# Redesigning a minibinder for tRNA-(Ms[2]io[6]A)-hydroxylase

The target is tRNA-(Ms[2]io[6]A)-hydroxylase from Gammaproteobacteria, possibly a single domain of it.

Target sequence: MSLLYRYVDQPFLLSKMSQLAREELLHFEQVVALMESRGVAYQHLTASRYAEGLRRHLRSNDPERLIDVLIIGALIEARSCERFACLIPYLDEELAKFYRTLVKSEGRHFEDYLLLARQQTQNSIDERIAFCSA

Starting binder: MDFLEYLLPELFRHASPKDRKLLVKLVEAMDEGNLQEASSALSALVSSLDDDDGDDDSIEFAALLVIFINVYTDILLGIIIRSESQ

Backbone model:
Amino acid sequence: MSLLYRYVDQPFLLSKMSQLAREELLHFEQVVALMESRGVAYQHLTASRYAEGLRRHLRSNDPERLIDVLIIGALIEARSCERFACLIPYLDEELAKFYRTLVKSEGRHFEDYLLLARQQTQNSIDERIAFCSA
Amino acid sequence: MDFLEYLLPELFRHASPKDRKLLVKLVEAMDEGNLQEASSALSALVSSLDDDDGDDDSIEFAALLVIFINVYTDILLGIIIRSESQ
């Protein structure tokens, strides 16, 4: 049954989501500006297989859907940090500086997503993290 | 844009009527490859979160929007890095 929200202050959760959204938007705008300053043409990318796999684990219309969304968000942030951390030594000085700022911010977002997900339930979310990581 | 295509129906499902109109503008910008218009639509969607009542649909919409922006940003950053590695 619907157990997902018994420990979450809904105005606090929305306020935190709004803060996260503004931070992600800032990063998006910065990346768009970088593309323009470098003359990089927008090209269609092949979808991320990791993110596609996470979508398959999303439970549609399930009472625990918000928990799943928050866990997926955390895994995406952690994956982004890992993927781009390996690239820093190969980036020019401008990109490396920018990416180090992103990695720091996304590390905070990862922790924020996990905190919010744990506030949605007293049950262990480790099983959900493992399931969504498969 | 495969994962973004999966997220869009869920965003529309939870969107207010105002946010649906903004999502239409976002989709049109993405289809045209117009990053400046896409950025403008995303900015409006993020700003609209401050006006929400905090019901379940609003919270789920906000969470999905954060994920959408993060994935879109990662896709664009990947394009920059791939172009520099040539």

Every structure and outcome here is a computed prediction, not a measurement of binding.

## 1. What do I59L, A63S and L77I do?

Prediction: The modelled interface holds steady, so the starting binder remains the parent sequence, the one each round builds on.

Binder L59 keeps isoleucine's packing against target L13 and L14 but loses Q10 and L66. Binder I77 retains target V31 and F84 while letting go of Y99, and position 63 only grazes the target either way. These small changes in shape appear tolerable.

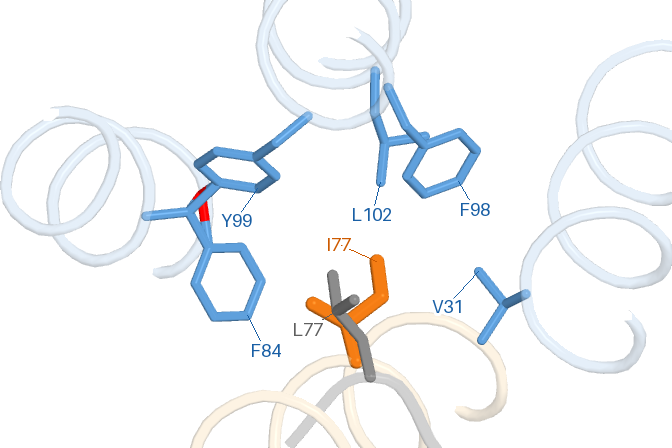
L77I, with the old side chain gray, the new one orange, and target V31, F84, F98, Y99 and L102 blue. Only one of the repeated predictions is pictured each time, with dashes for its possible hydrogen bonds; the text goes by what most predictions agree on, which may be fewer bonds.

## 2. How do L35V, N70K and G78D fare?

Prediction: The modelled interface improves, and all three substitutions enter the parent sequence.

Binder N70 hydrogen-bonds to three target glutamates, E24, E77 and E106. Lysine brings a positive charge into this acidic cluster, forming salt bridges with E77 and E106 and a hydrogen bond to target S80. Binder D78 pairs with target R83, where glycine has no lasting contact. The smaller V35 keeps target V32 and Y42 but loses M35. Complementary charges are a plausible explanation, though no substitution can be credited alone.

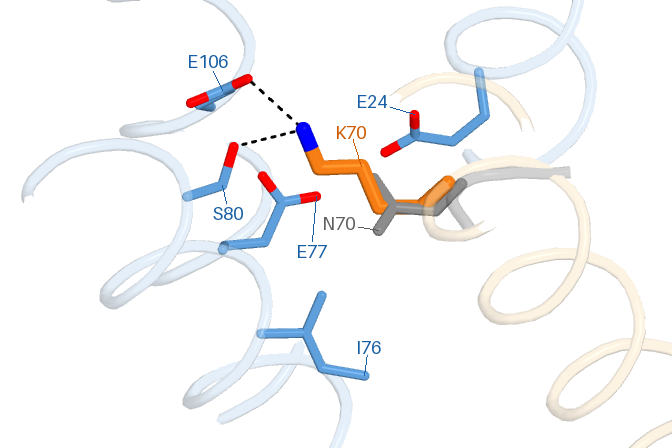
N70K among target E24, I76, E77, S80 and E106.

## 3. What happens with D50H and D56E?

Prediction: The design is about as likely to bind, by the model, and the parent sequence stays.

Binder D56 lies against target Y7 and hydrogen-bonds to Q10, whereas the longer glutamate only brushes Q10. Histidine at 50 gives up faint contacts with target S18 and R22. Neither aspartate seems essential here.

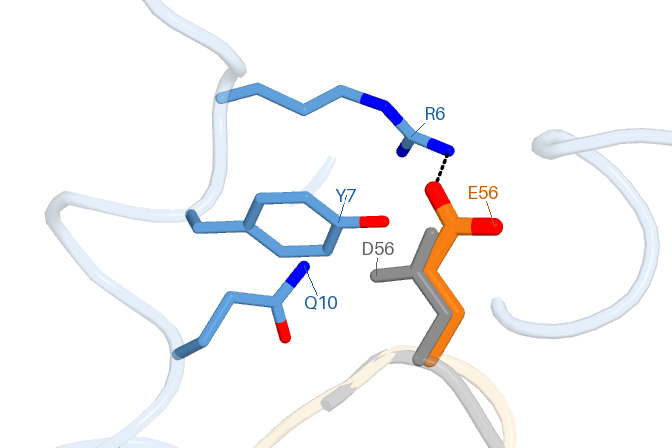
D56E beside target R6, Y7 and Q10.

## 4. What comes of D50Q, D56E and D78Y?

Prediction: Computed affinity hardly moves, and nothing is carried forward.

Binder Y78 trades the salt bridge with target R83 for packing against it. An aromatic ring can lie along an arginine, which may offset the lost charge pair. Binder E56 loses target Y7 and Q10, while Q50 only skims target R22.

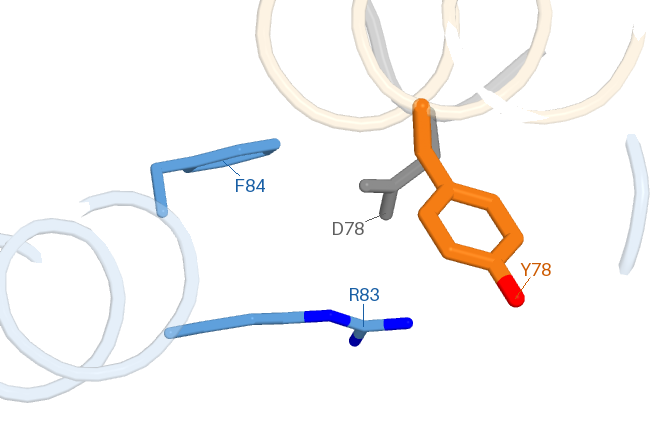
D78Y with target R83 and F84.

## 5. Do R13Y and H14E make a difference?

Prediction: The modelled interface is comparable, leaving the parent sequence in place.

On the binder's first helix, Y13 gains packing against target H57, and E14 turns a faint contact with target R65 into a salt bridge. Both look chemically sensible, yet bring no net benefit. Elsewhere, binder V66 loses target Y113.

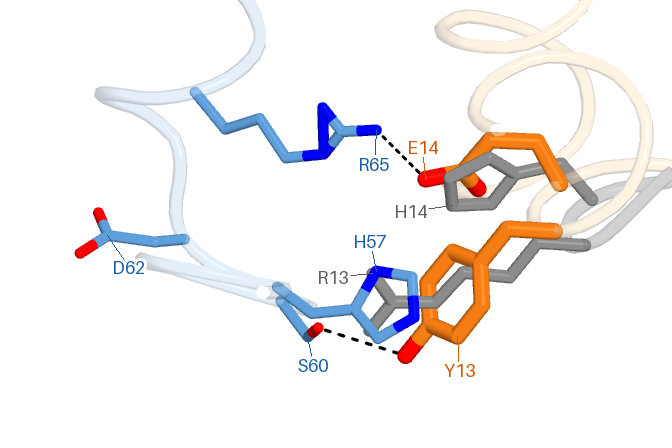
R13Y and H14E near target H57, S60, D62 and R65.

## 6. Where do Y6V, D55A and V71A lead?

Prediction: There is little change in expected affinity, so the parent sequence stands.

Binder positions 6 and 55 have little or no target contact to lose in this model. Trimming V71 removes packing against target I76, while A71 makes a backbone hydrogen bond with target E77, possibly an even trade.

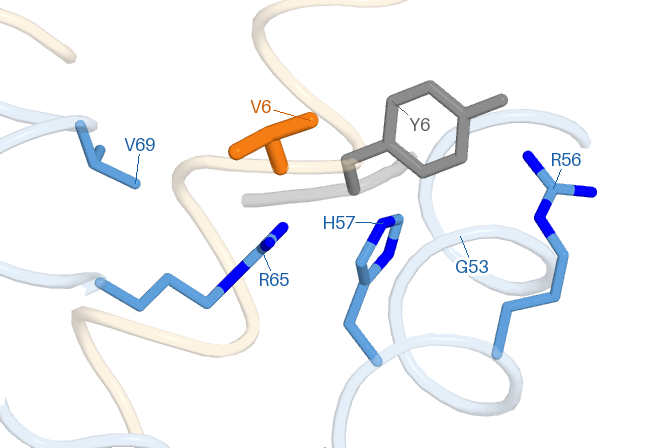
Y6V with target G53, R56, H57, R65 and V69.

## 7. What is the effect of D31L, V35I and V66L?

Prediction: Modelled affinity decreases, and the substitutions are dropped.

Binder L31 exchanges packing against target T46 for a backbone hydrogen bond with H44. I35 meets the same target residues as valine. Binder L66 keeps target L20, A21 and Y113 and also reaches E24. A larger nonpolar group might crowd the acidic cluster, but the contacts do not identify a cause.

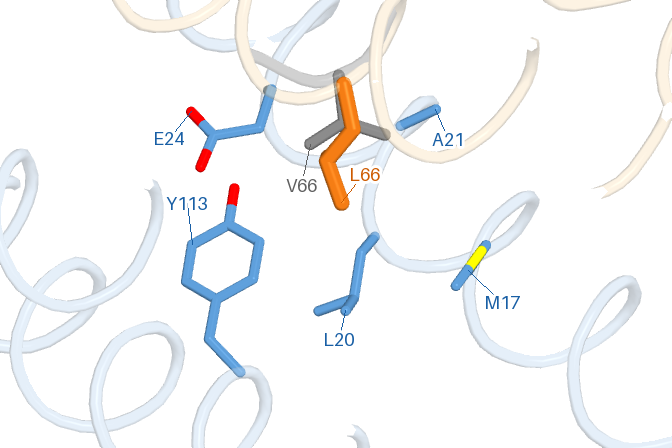
V66L among target M17, L20, A21, E24 and Y113.

## 8. How does the binder respond to V27I and D74L?

Prediction: By the model, binding is about as likely as before, and neither substitution is kept.

Binder D74 hydrogen-bonds to target S80 but sits near the like-charged E106. Leucine removes both the bond and the possible repulsion, resting against target S80 and F84 instead, so the effects may cancel. Binder I27 loses valine's contact with target A47.

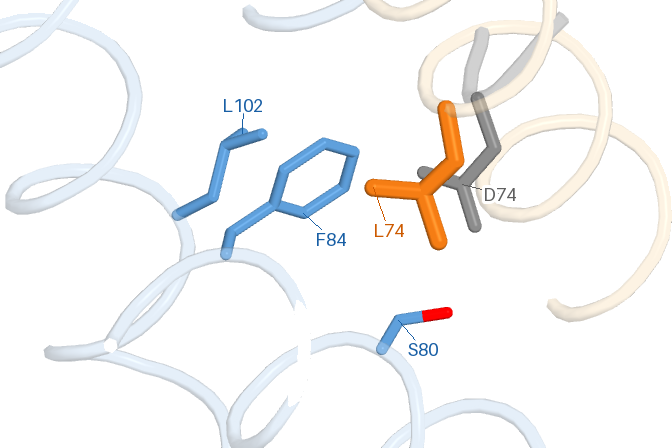
D74L beside target S80, F84 and L102.

## 9. What about M1Y and E5Q?

Prediction: The modelled interface deteriorates, so the parent sequence is retained.

Binder M1 rests against target L45, which tyrosine hardly reaches. Q5 loses a glancing contact with target Y50, and binder I59 parts from target L66. Flexible methionine may fit the terminus better, although these modest changes explain the result poorly.

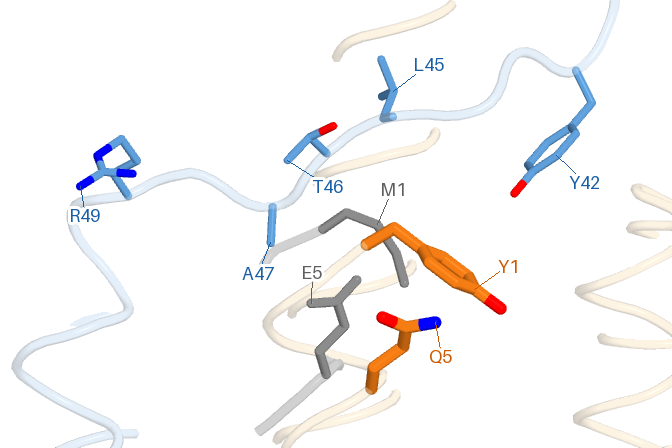
M1Y and E5Q near target Y42, L45, T46, A47 and R49.

## 10. What follows from N34G and E84N?

Prediction: Expected affinity stays level, and the parent sequence is unchanged.

Binder position 34 lies in a loop with no persistent target contact. At 84, asparagine gives up a salt bridge with target R38 but also removes a negative charge near target D92. Attraction and repulsion may roughly balance at this site.

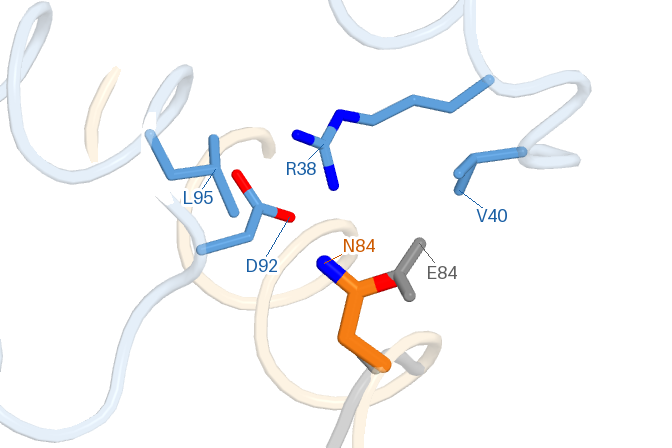
E84N with target R38, V40, D92 and L95.

## 11. How do I81L and S85Y affect the interface?

Prediction: The design is more likely to bind, by the model, and becomes the parent sequence.

At the end of the binder's fourth helix, S85 has no stable target contact. Tyrosine reaches target L91 and hydrogen-bonds to D92, including its backbone. A ring tipped with a hydroxyl suits such neighbouring nonpolar and polar groups. Binder L81 loses isoleucine's close packing against target F84 and L91, so Y85 looks the likelier contributor, though it is not tested alone.

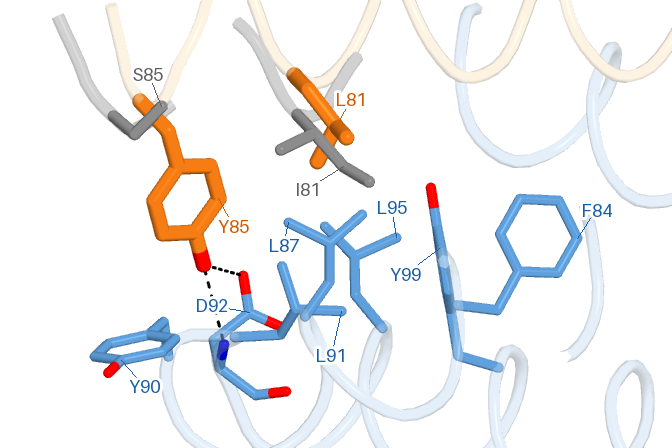
I81L and S85Y among target F84, L87, L91, D92 and L95.

## 12. What do Y72L and D78N change?

Prediction: Computed affinity falls, and both substitutions are set aside.

Binder L72 still meets target F28, but with a smaller, nonaromatic surface. Neutral N78 loses the salt bridge to target R83 and, unlike tyrosine in round 4, offers no packing in exchange. Either change could be responsible.

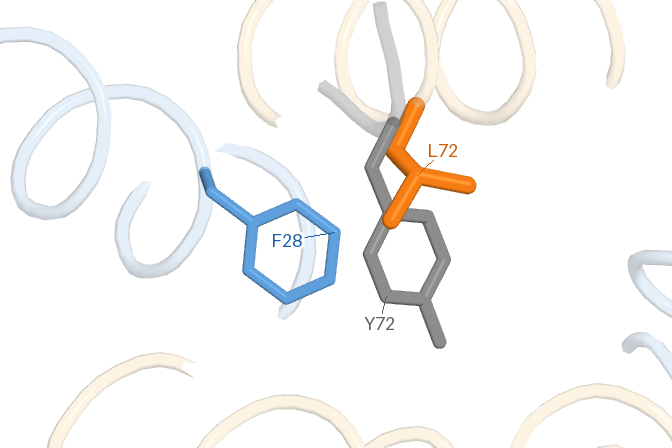
Y72L beside target F28.

## 13. How do F3N and D78W play out?

Prediction: Binding becomes less likely, by the model, and the parent sequence stays.

Binder F3 lies against target A51 and I76, while the smaller, polar asparagine retains only A51. Binder W78 replaces its salt bridge with packing against target R83 and L87. Since round 4 tolerates an aromatic at 78, suspicion leans toward F3N, though tryptophan's bulk may also matter.

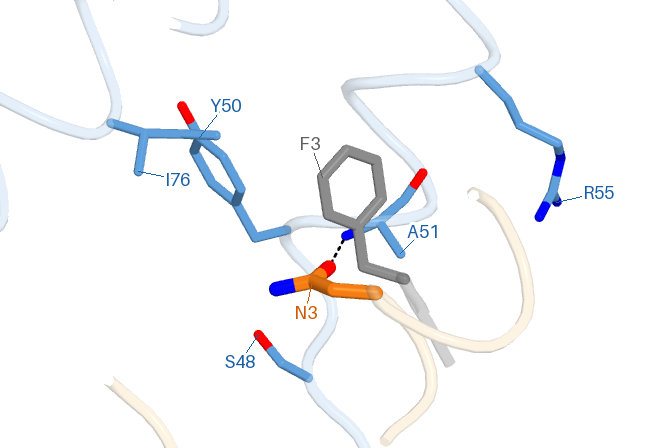
F3N with target S48, Y50, A51, R55 and I76.

## 14. Do L49M and D52E shift the outcome?

Prediction: The modelled interface is much the same, and neither is adopted.

Binder M49 extends leucine's contact with target S18 to M17 and A21. Position 52 only brushes target L14 with either acid. Touching more residues does not necessarily raise predicted affinity.

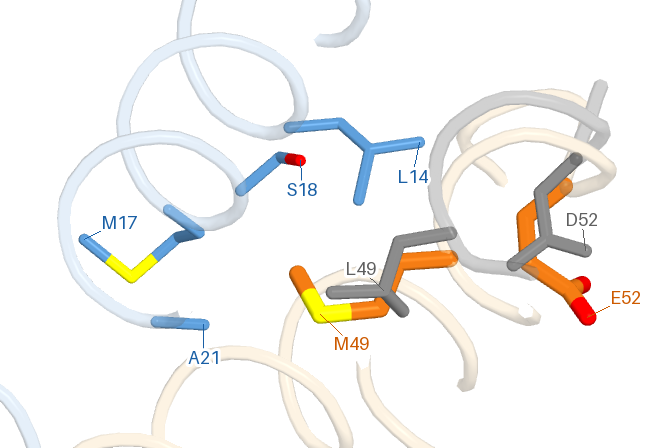
L49M and D52E near target L14, M17, S18 and A21.

## 15. What results from K70Y and T73A?

Prediction: The modelled interface deteriorates, so K70 and T73 remain.

Binder Y70 still sits among target E24, E77 and E106 and hydrogen-bonds to the backbone of E77. However, it loses lysine's salt bridge with E106 and hydrogen bond to S80. Binder A73 keeps target F28 but no longer reaches V31. Leaving the acidic cluster without a positive partner is a likely cost, perhaps compounded by the thinner packing.

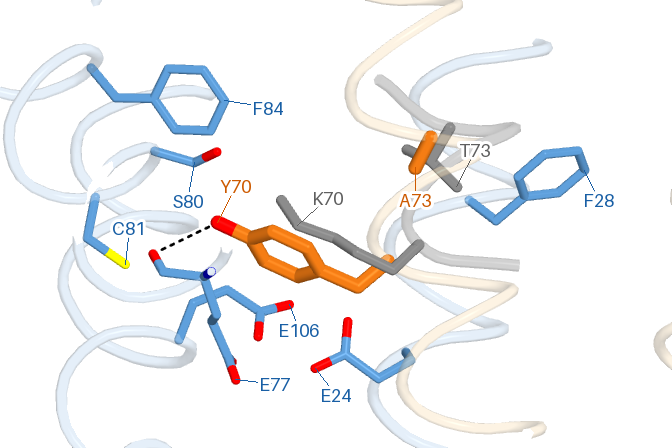
K70Y and T73A among target E24, F28, E77, S80 and E106.

## 16. How do L77F and Y85H compare with the parent sequence?

Prediction: Expected affinity decreases, and the pair is discarded.

Binder F77 keeps target V31, F84, F98 and Y99 and adds L95. The shorter H85 loses tyrosine's packing against target L91 and its hydrogen bonds to D92. This fits a useful role for Y85, although crowding by phenylalanine cannot be excluded.

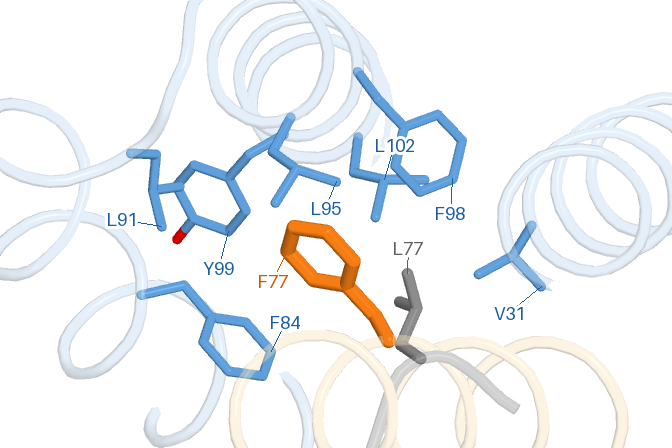
L77F among target V31, F84, L95, F98 and Y99.

## 17. What do A63W and D74Q bring?

Prediction: By the model, this variant is less likely to bind, and it is not kept.

Binder A63 scarcely meets the target, whereas tryptophan presses against target M17, L70 and Y113. Binder Q74 preserves the hydrogen bond to target S80 and adds packing against F84. Meanwhile, binder D56 loses target Y7 and Q10, and binder I59 loses target L66. The large ring may be displacing the start of the fourth helix.

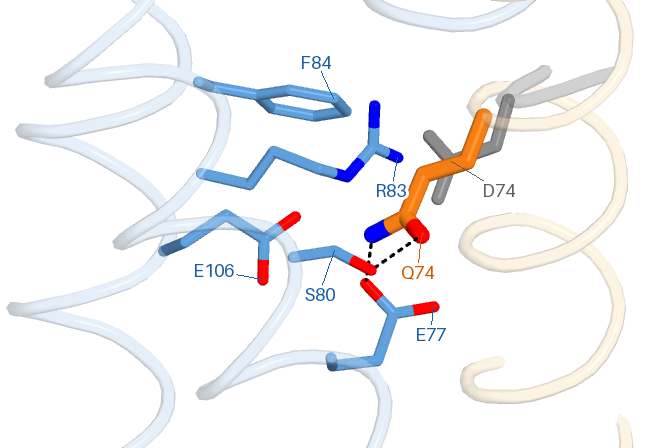
D74Q with target E77, S80, R83, F84 and E106.

## 18. What happens with M30K and G54A?

Prediction: Modelled affinity increases, and both substitutions join the parent sequence.

In a binder loop, G54 only grazes target Q10 and L14, while alanine settles against both and against P11. Nearby, binder D56 gains a salt bridge with target R6, and binder S58 and I59 pick up target L14. The added methyl group may fill space and steady the loop. Position 30 remains in faint contact with target Y42, but a contribution from lysine is not ruled out.

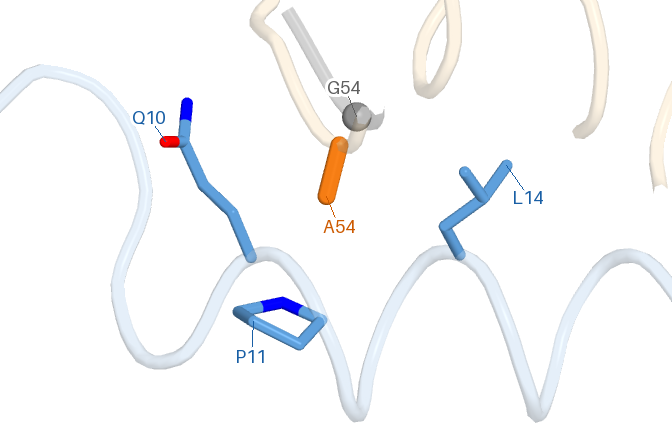
G54A beside target Q10, P11 and L14.

## 19. How do S43F and Y72M fare?

Prediction: Computed affinity is essentially unchanged, and the parent sequence stands.

Binder F43 firms up a marginal contact with target L25. Binder M72 keeps target F28 and adds L45, suggesting that position 72 need not be aromatic. Other binder residues gain or lose contact with target L45, with no apparent net effect.

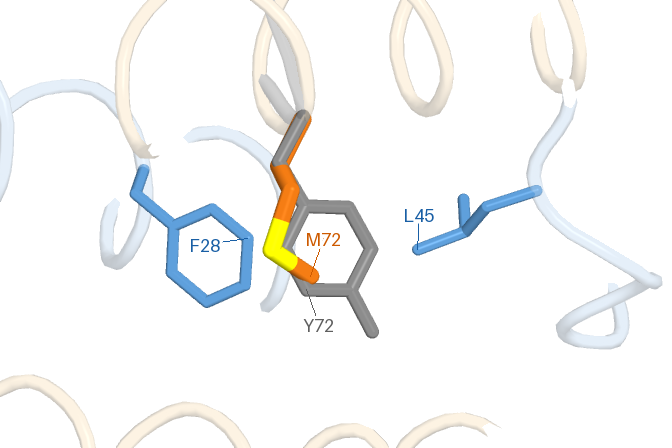
Y72M with target F28 and L45.

## What this target wants from a binder

The best design comes from round 18 and carries M30K, L35V, G54A, N70K, G78D, I81L and S85Y. Its interface is confidently predicted and, by the model, far better than the starting one.

Final binder: MDFLEYLLPELFRHASPKDRKLLVKLVEAKDEGNVQEASSALSALVSSLDDDDADDDSIEFAALLVIFIKVYTDILLDIILRSEYQ

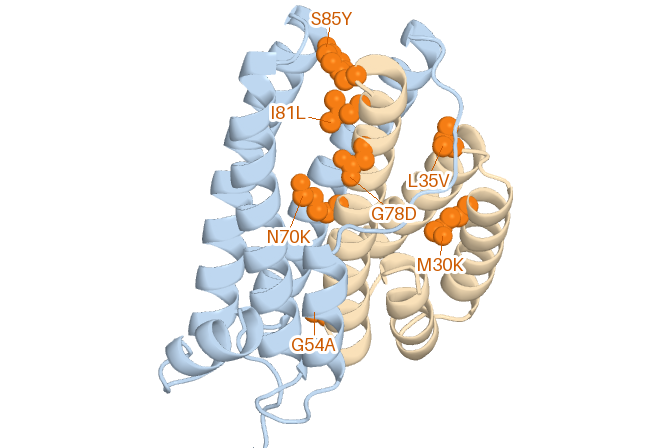
The final complex, with the target pale blue, the binder pale orange, and side chains that differ from the start as orange spheres.

The predictions favor an interface carried by the binder's fourth helix, with charges matched to the target. Lysine at 70 suits the target's E24, E77 and E106 cluster. Aspartate at 78 pairs with target R83, although tyrosine is tolerated there.

Around these charges, the favored design relies on nonpolar packing: binder F3 against target A51 and I76, binder Y72 and T73 against target F28, and binder L77 against target V31, F84, F98 and Y99. Near the two ends of the fourth helix, the predictions favor a small alanine at 54 beside target Q10, P11 and L14, and a tyrosine at 85 that reaches target L91 and D92.

They disfavor designs that remove the positive charge at 70, shorten Y85, put asparagine at 3 or 78, add bulk at 63 or 66, or combine M1Y with E5Q. Each warning comes from substitutions made together, so the role of any single position remains an inference.